The starting design is a 63-residue minibinder with two helices, set against the transcriptional regulator MraZ from Opitutae. All structures and binding outcomes here come from computer prediction, not from measurement.

Target sequence: MHKLFTLFLGSYFLDWWGKMGRSGGNWLTKELMGALKLGGFVGVKTHNVDDKGRLTIPSAWRPEVDSDDNVFLALPNPSGFITVYPPKMIAQLEEKISQISMGDVEAQEALTELMAMAHSFSCDKQGRINLNEELLGFAQIKKGAVLVGKLTTFSIYSEEVYEAMKAKGPSDPAKQAAVFKRFGL

Starting design: SLTAAEVAKAFDELLEETRVEHKKIMKENAGASGFRKLLDALERDNELNEIKVMKEIMVAANQ

Folding the sequences together gives this model.
């Protein structure tokens, strides 16, 4: 349900943005789309994982190979997919983890388990990232992978998990309509 | 057309609605392992951060 809400928020945003741009003029819509591209991961692409566990990512998501921005962290998601964090989001994640009490034994054990599954990587010159077998197994990715931009992160799904999630559709179409009405749409 | 203040208010309401939904999910997952609870908390933070970044973009666009 929350994956569908997040995907649907992106859909609501694009539709809502189009309506707002028509009220303020088409050049304003172009400015917003430009800012969104510079600020985030947007779109859906399907690629195969090769024999070595490598996956091509969209060119718009690739940092310069030799830059400090070419570091990513992959973590498991509770809904059976992989979340990929760019450097800004890694820094925020580290800050949140640092706030976990050392006396909270259950949380500290959970953190140890999470870190055991965590995978850091860089994008190579051919635009590929390397995923470990543990994360591919967790997400049930055998060959086909669906990469989904989520503005601040991107996610990697198996084809089966993505299609099942897409087939469910919006969880609350009436809430979608209420959001548009709130903005005068 | 909406003002930047009206856009900000709409996004703040969306953030509050989302926090309410997150509390419901956390209650539903009370029996889950510590590992699954941690993964869920990270995803909840990602969802809130997406809305906050969207708010920043849309507020700036309406100034």
């Amino acid at each position: 349900m929350h994956k569908l809400f997040t995907l649907f928020l992106g859909s609501y945003f694009l539709d809502w943005w189009g309506k707002m741009g028509r009220s303020g003029g088409n050049w304003l819509t172009k400015e917003l789309m430009g800012a969104l591209k510079l600020g985030g991961f947007v779109g859906v692409k399907t690629h195969n994982v090769d024999d070595k566990g490598r996956l091509t990512i969209p060119s718009a998501w690739r940092p310069e190979v030799d830059s400090d921005d070419n570091v990513f962290l992959a973590l498991p998601n509770p809904s059976g997919f992989i979340t990929v964090y760019p450097p800004k989001m890694i820094a925020q994640l580290e800050e949140k983890i640092s706030q976990i009490s050392m006396g909270d034994v259950e949380a500290q054990e959970a953190l140890t388990e999470l870190m055991a599954m965590a995978h850091s990587f860089s994008c190579d010159k051919q635009g590929r990232i390397n995923l470990n077998e543990e994360l591919l197994g967790f997400a049930q990715i055998k060959k086909g992978a669906v990469l989904v931009g989520k503005l601040t992160t991107f996610s990697i799904y198996s084809e089966e998990v993505y299609e099942a999630m897409k087939a469910k559709g919006p969880s609350d179409p009436a809430k979608q309509a209420a959001v548009f009405k709130r903005f005068g749409l | 057309s909406l003002t930047a203040a009206e856009v900000a208010k709409a996004f703040d309401e969306l953030l509050e609605e989302t926090r309410v939904e997150h509390k419901k999910i956390m209650k539903e997952n009370a029996g889950a392992s510590g590992f699954r609870k941690l993964l869920d908390a990270l995803e909840r933070d990602n969802e809130l951060n997406e809305i906050k970044v969207m708010k920043e973009i849309m507020v700036a666009a309406n100034q």

The binder's first helix lies against target Arg182 and Phe183, while its second runs from target Leu114 past Pro78, Lys96 and Tyr85 to Leu151. Each round mutates the binder and is compared with the parent, the best design so far.

What does F35H+N46D+N49M do? Phe35 rests on target Glu113, Leu114 and Met117, Asn46 hydrogen-bonds to target Tyr85, and Asn49 touches target Met89.

Result: Predicted binding is greatly reduced. The variant cannot be placed reliably, so contacts cannot show which mutation is responsible.

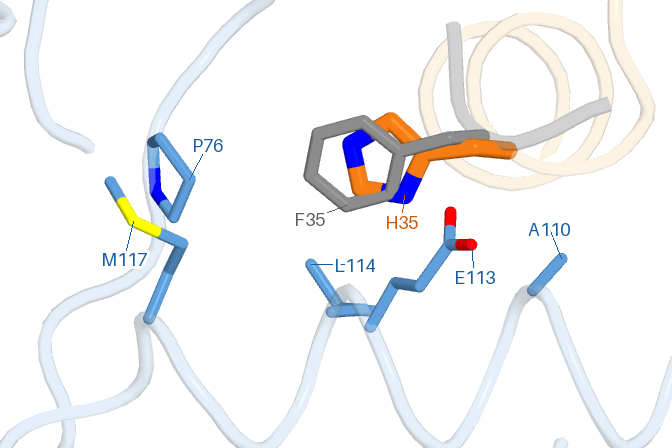
F35H beside target Glu113, Leu114 and Met117, with the old side chain gray, the new one orange and target residues blue. Here and below, any dashes link polar atoms that lie close in one sampled model; the text goes by what most predictions agree on, which may be fewer bonds.

What about G34W, where glycine only grazes target Glu106 and Ala110?

Result: Predicted binding is essentially unchanged, and the parent stays. Trp34 hydrogen-bonds to target Glu106 and touches target Ala107, so extra contact alone need not help.

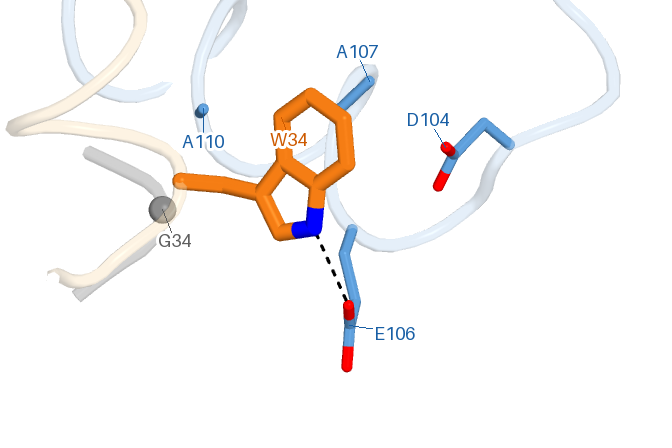
G34W near target Glu106, Ala107 and Ala110.

Ala41 has no steady contact with the target. How does A41D fare?

Result: It ranks better and becomes the parent. Asp41 forms a salt bridge with target Lys96, and the binder shifts, bringing its Val7 onto target Phe183. The charge pairing plausibly explains the gain.

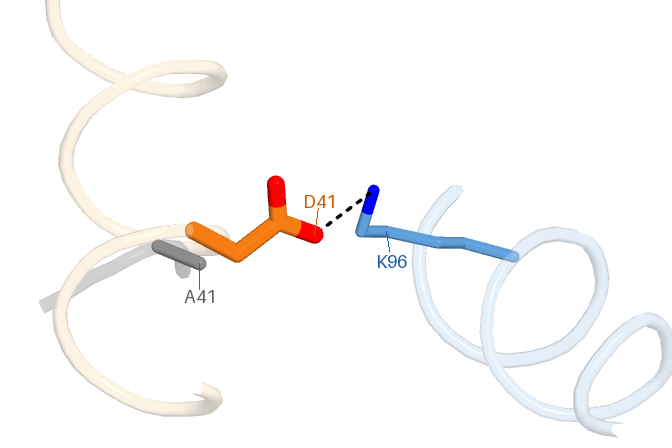
A41D beside target Lys96.

What follows from D40L+N46D, where Asp40 brushes target Pro78 and Asn46 hydrogen-bonds to target Tyr85?

Result: The pair is predicted to strengthen binding and is carried forward. Leu40 settles against target Pro78 and Asp46 keeps the hydrogen bond, although binder Asp41 loses its salt bridge. Leucine probably suits the nonpolar proline ring, but neither mutation is tested alone.

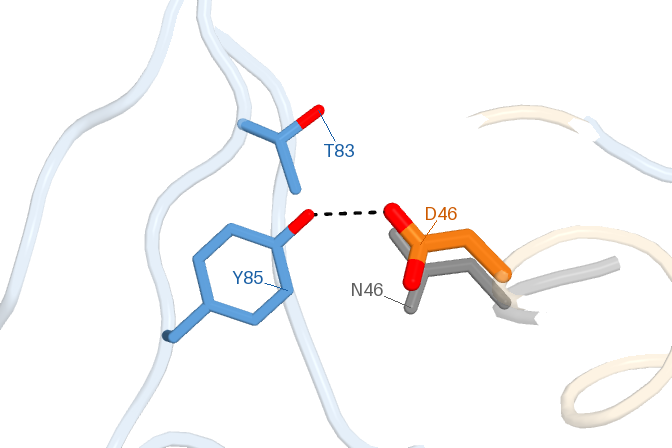
N46D beside target Thr83 and Tyr85.

How does F11Y+E47I+N62H compare? Phe11 lies against target Phe5 and Phe183, Glu47 touches target Thr6, and Asn62 hydrogen-bonds to the backbone of target Gly184.

Result: It ranks far worse, with no dependable placement. Tyrosine's hydroxyl may sit poorly among the phenylalanines, though any of the mutations could contribute.

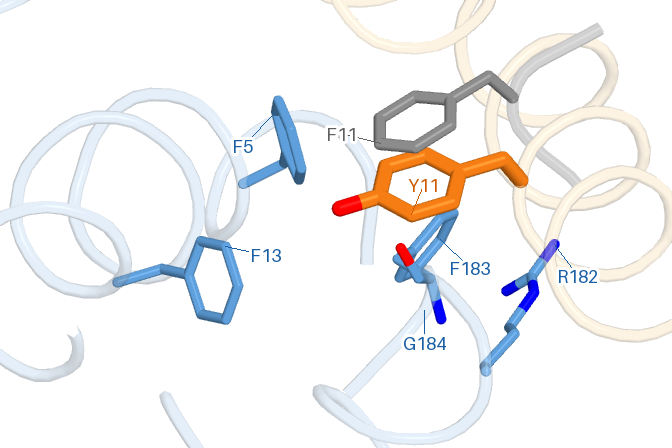
F11Y laid onto the parent's pose, near target Phe5 and Phe183.

What happens with F11H+R36K+L39S? Phe11 contacts target Phe5 and Phe183, Arg36 skims target Pro78, and Leu39 covers target Pro76 and Pro78.

Result: Predicted binding is reduced. In a shifted pose, His11 lacks the contact with target Phe5, Ser39 lacks that with target Pro76, and Lys36 remains peripheral. Smaller, more polar side chains at 11 and 39 likely cover these nonpolar patches less well.

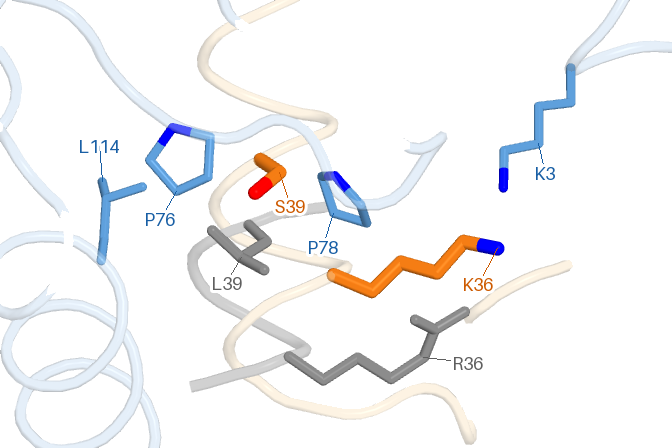
L39S and R36K near target Pro76 and Pro78.

And F11K+L14I+L38V? Phe11 and Leu14 share target Phe5 and Phe183, Leu14 also meets target His2, and Leu38 sits on target Ala110 and Leu114.

Result: This is predicted to weaken binding greatly, and no trustworthy pose emerges. A charge in the aromatic cluster may be costly, as may the reshaped side chains at 14 and 38.

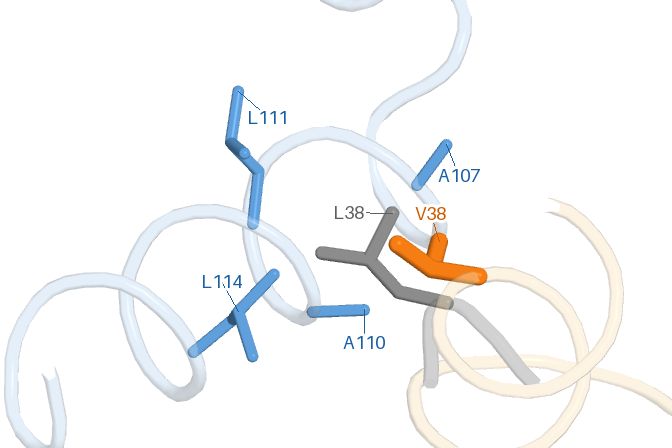
L38V near target Ala110, Leu111 and Leu114.

Where does E21S+E43H+E47Y rank? Glu21 has no steady partner, Glu43 touches target Asn77 and Pro78 and hydrogen-bonds to target Ser79, and Glu47 meets target Thr6.

Result: It ranks worse. Ser21 reaches target His2, His43 hydrogen-bonds to target Asn77, and Tyr47 bonds to the backbone of target Leu4 while touching target Phe5 and Leu9. These contacts do not explain the decline.

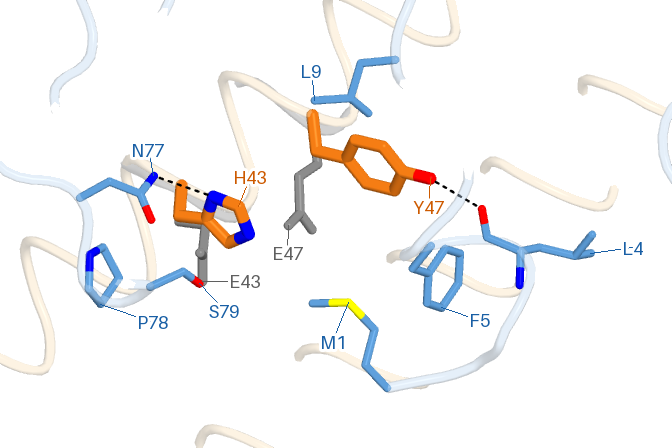
E43H and E47Y among target Leu4, Phe5, Leu9, Asn77 and Ser79.

What is the effect of E47T+E50L+I57Y? Glu47 touches target Thr6, Glu50 lies along target Lys150 and Leu151, and Ile57 nestles among target Leu32, Met33, Leu36 and Leu38.

Result: Predicted binding is reduced. The binder shifts, Thr47 only grazes target Leu9, Leu50 keeps just target Leu151, and Tyr57 meets target Leu32 and Ala35. Removing an acid near the lysine, or crowding an aliphatic patch with tyrosine, could be the cost.

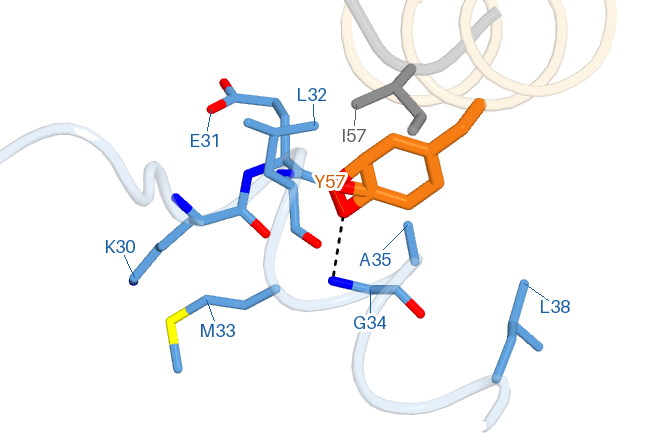
I57Y near target Leu32, Met33, Ala35 and Leu38.

What does E17D+F35L+M58R change? Glu17 forms a salt bridge with target Arg182, Phe35 covers target Glu113, Leu114 and Met117, and Met58 contacts target Phe13, Gly184 and Leu185.

Result: The variant ranks far worse. The pose moves, Asp17 and Arg58 have no lasting contacts, and Leu35 misses target Met117. Shorter reach at 17 and 35 and a charge at 58 are all plausible causes.

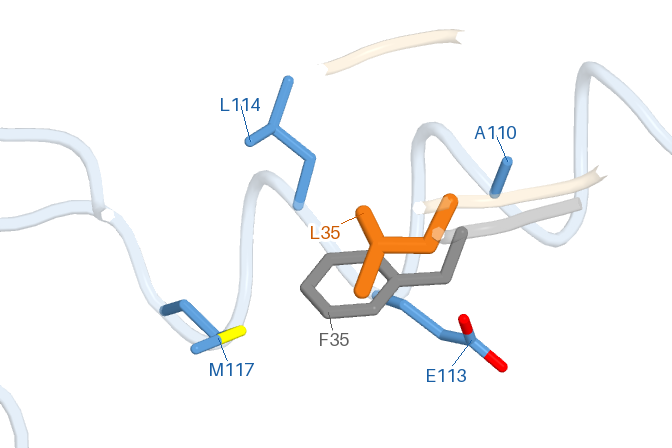
F35L beside target Glu113, Leu114 and Met117.

How does V7W+A10S+M58L fare? Val7 touches target Phe183, Ala10 meets target Arg182 and Phe183, and Met58 reaches target Phe13, Gly184 and Leu185.

Result: It is predicted to weaken binding. Trp7 and Ser10 keep the same partners, but Leu58 only brushes target Phe13, suggesting that methionine's length and flexibility matter.

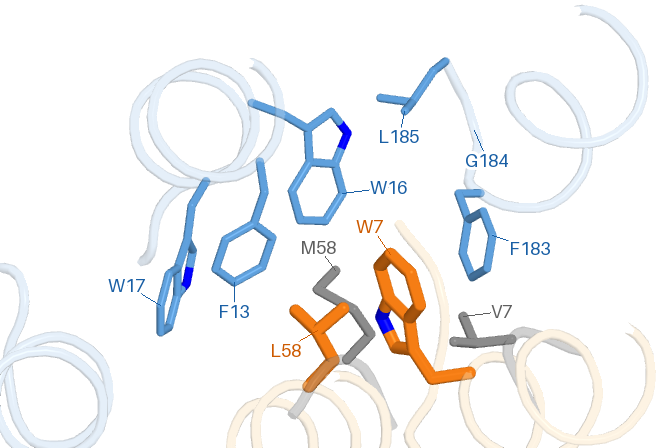
M58L and V7W near target Phe13, Phe183, Gly184 and Leu185.

What about E47I+N62H on its own, with Glu47 touching target Thr6 and Asn62 bonded to the backbone of target Gly184?

Result: Predicted binding is sharply reduced. Neither new residue holds a contact, and binder Phe11 and Leu14 slip off target Phe183 as the pose changes. The pair is thus unfavorable even without F11Y, perhaps because it unsettles the aromatic cluster.

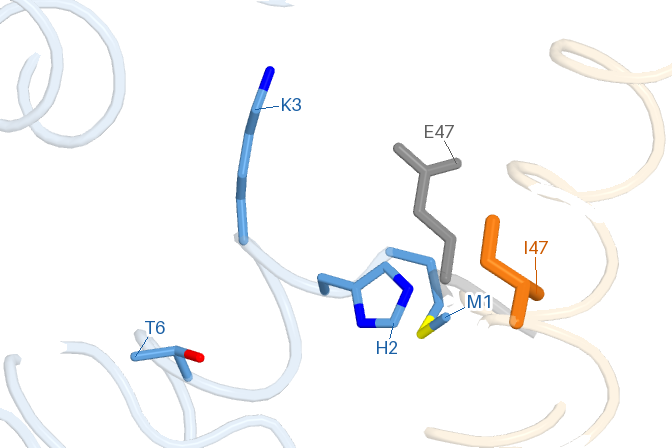
E47I near target His2, Lys3 and Thr6.

What comes of A32S+E47I+V53A? Ala32 sits in a loop without steady target contact, Glu47 touches target Thr6, and Val53 contacts target Leu38 and Leu151.

Result: Predicted binding is improved, and this becomes the parent. Ser32 stays free, Ile47 grazes target Phe5, and Ala53 keeps target Leu151. The binder shifts, its Glu43 and Asn49 gaining hydrogen bonds to target Asn77 and Gln92, respectively. The smaller Ala53 may allow this, though no mutation is isolated. Since Ile47 is tolerated here, N62H becomes the likelier cause of the previous loss. Yet Asn62 loses its hydrogen bond here too, so that bond alone is no explanation.

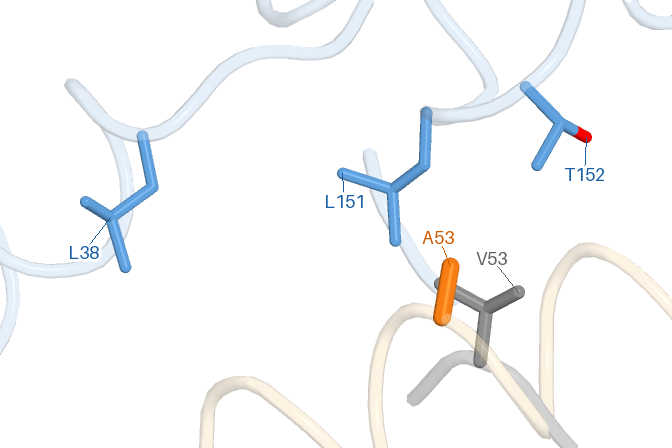
V53A beside target Leu38, Leu151 and Thr152.

How does L14I+L39F compare, given that Leu14 rests on target Phe5 and Phe183, and Leu39 on target Pro76 and Pro78?

Result: It ranks far worse. Ile14 trades target Phe5 for Phe8, Phe39 trades target Pro76 for Asn77, and binder Leu38 and Leu40 lose packing as the pose shifts. Both replacements are hydrophobic, so shape probably matters at one or both sites.

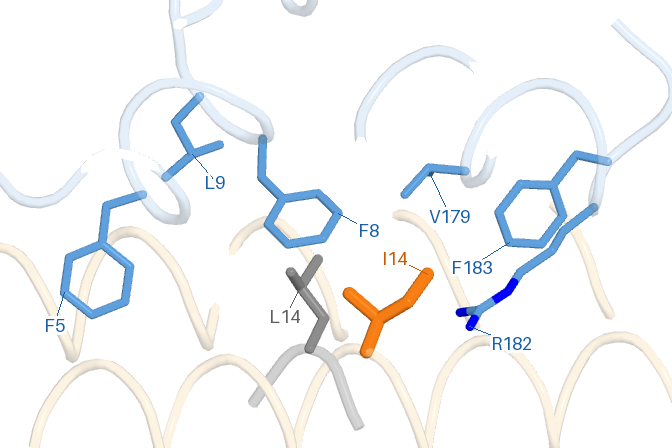
L14I among target Phe5, Phe8 and Phe183.

What does I25V do, at a position with no steady target contact in the parent?

Result: It ranks about the same and is not kept. Val25 also has no regular partner, which likely explains the indifference.

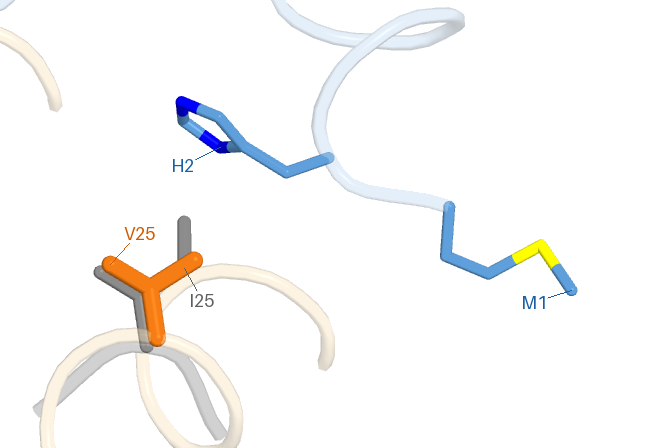
I25V near target Met1 and His2.

What happens with D46Y, where Asp46 lies against target Tyr85 and hydrogen-bonds to it?

Result: This single mutation is predicted to weaken binding greatly. No reliable pose is found, and the likely reason is that a bulky ring cannot fit a site that accepts asparagine or aspartate.

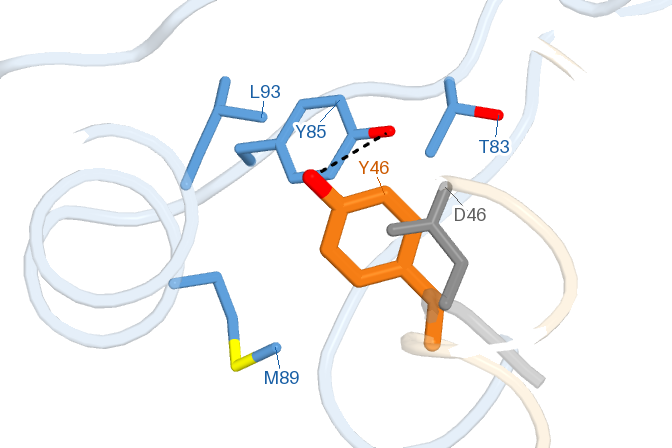
D46Y near target Thr83, Tyr85, Met89 and Leu93.

The best design overall carries A32S+D40L+A41D+N46D+E47I+V53A. It ranks far better than the start and has a confidently predicted interface.

Final design: SLTAAEVAKAFDELLEETRVEHKKIMKENAGSSGFRKLLLDLERDDILNEIKAMKEIMVAANQ

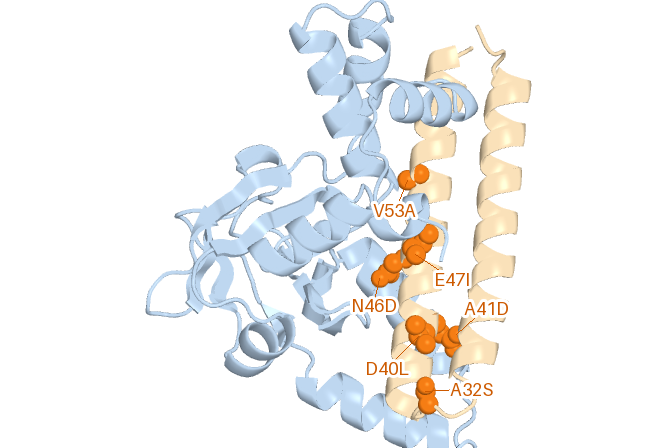
The final complex, with the target pale blue, the binder pale orange and side chains that differ from the start as orange spheres.

What does this target want from a binder? On the first helix, the predictions favor nonpolar Val7, Ala10, Phe11 and Leu14 around target Phe183, with Glu13 and Glu17 reaching target Arg182. On the second, they favor Phe35 and Leu38 against target Leu114, leucines at 39 and 40 over target Pro78, and acidic side chains near target Lys96, where binder Asp45 holds the final salt bridge. Position 46 appears to need a short hydrogen-bonding side chain for target Tyr85. The best design also has Glu43 at target Asn77, Glu50 along target Lys150, a small Ala53 on target Leu151, and Met58 reaching the target's C-terminus.

The predictions most directly disfavor tyrosine at 46. Combined mutations also argue against polar replacements at 11, reshaping the leucines at 14, 38 and 39, replacing Phe35 or Met58, and histidine at 62. Added contact at 34 or a trimmed side chain at 25 brings no predicted benefit.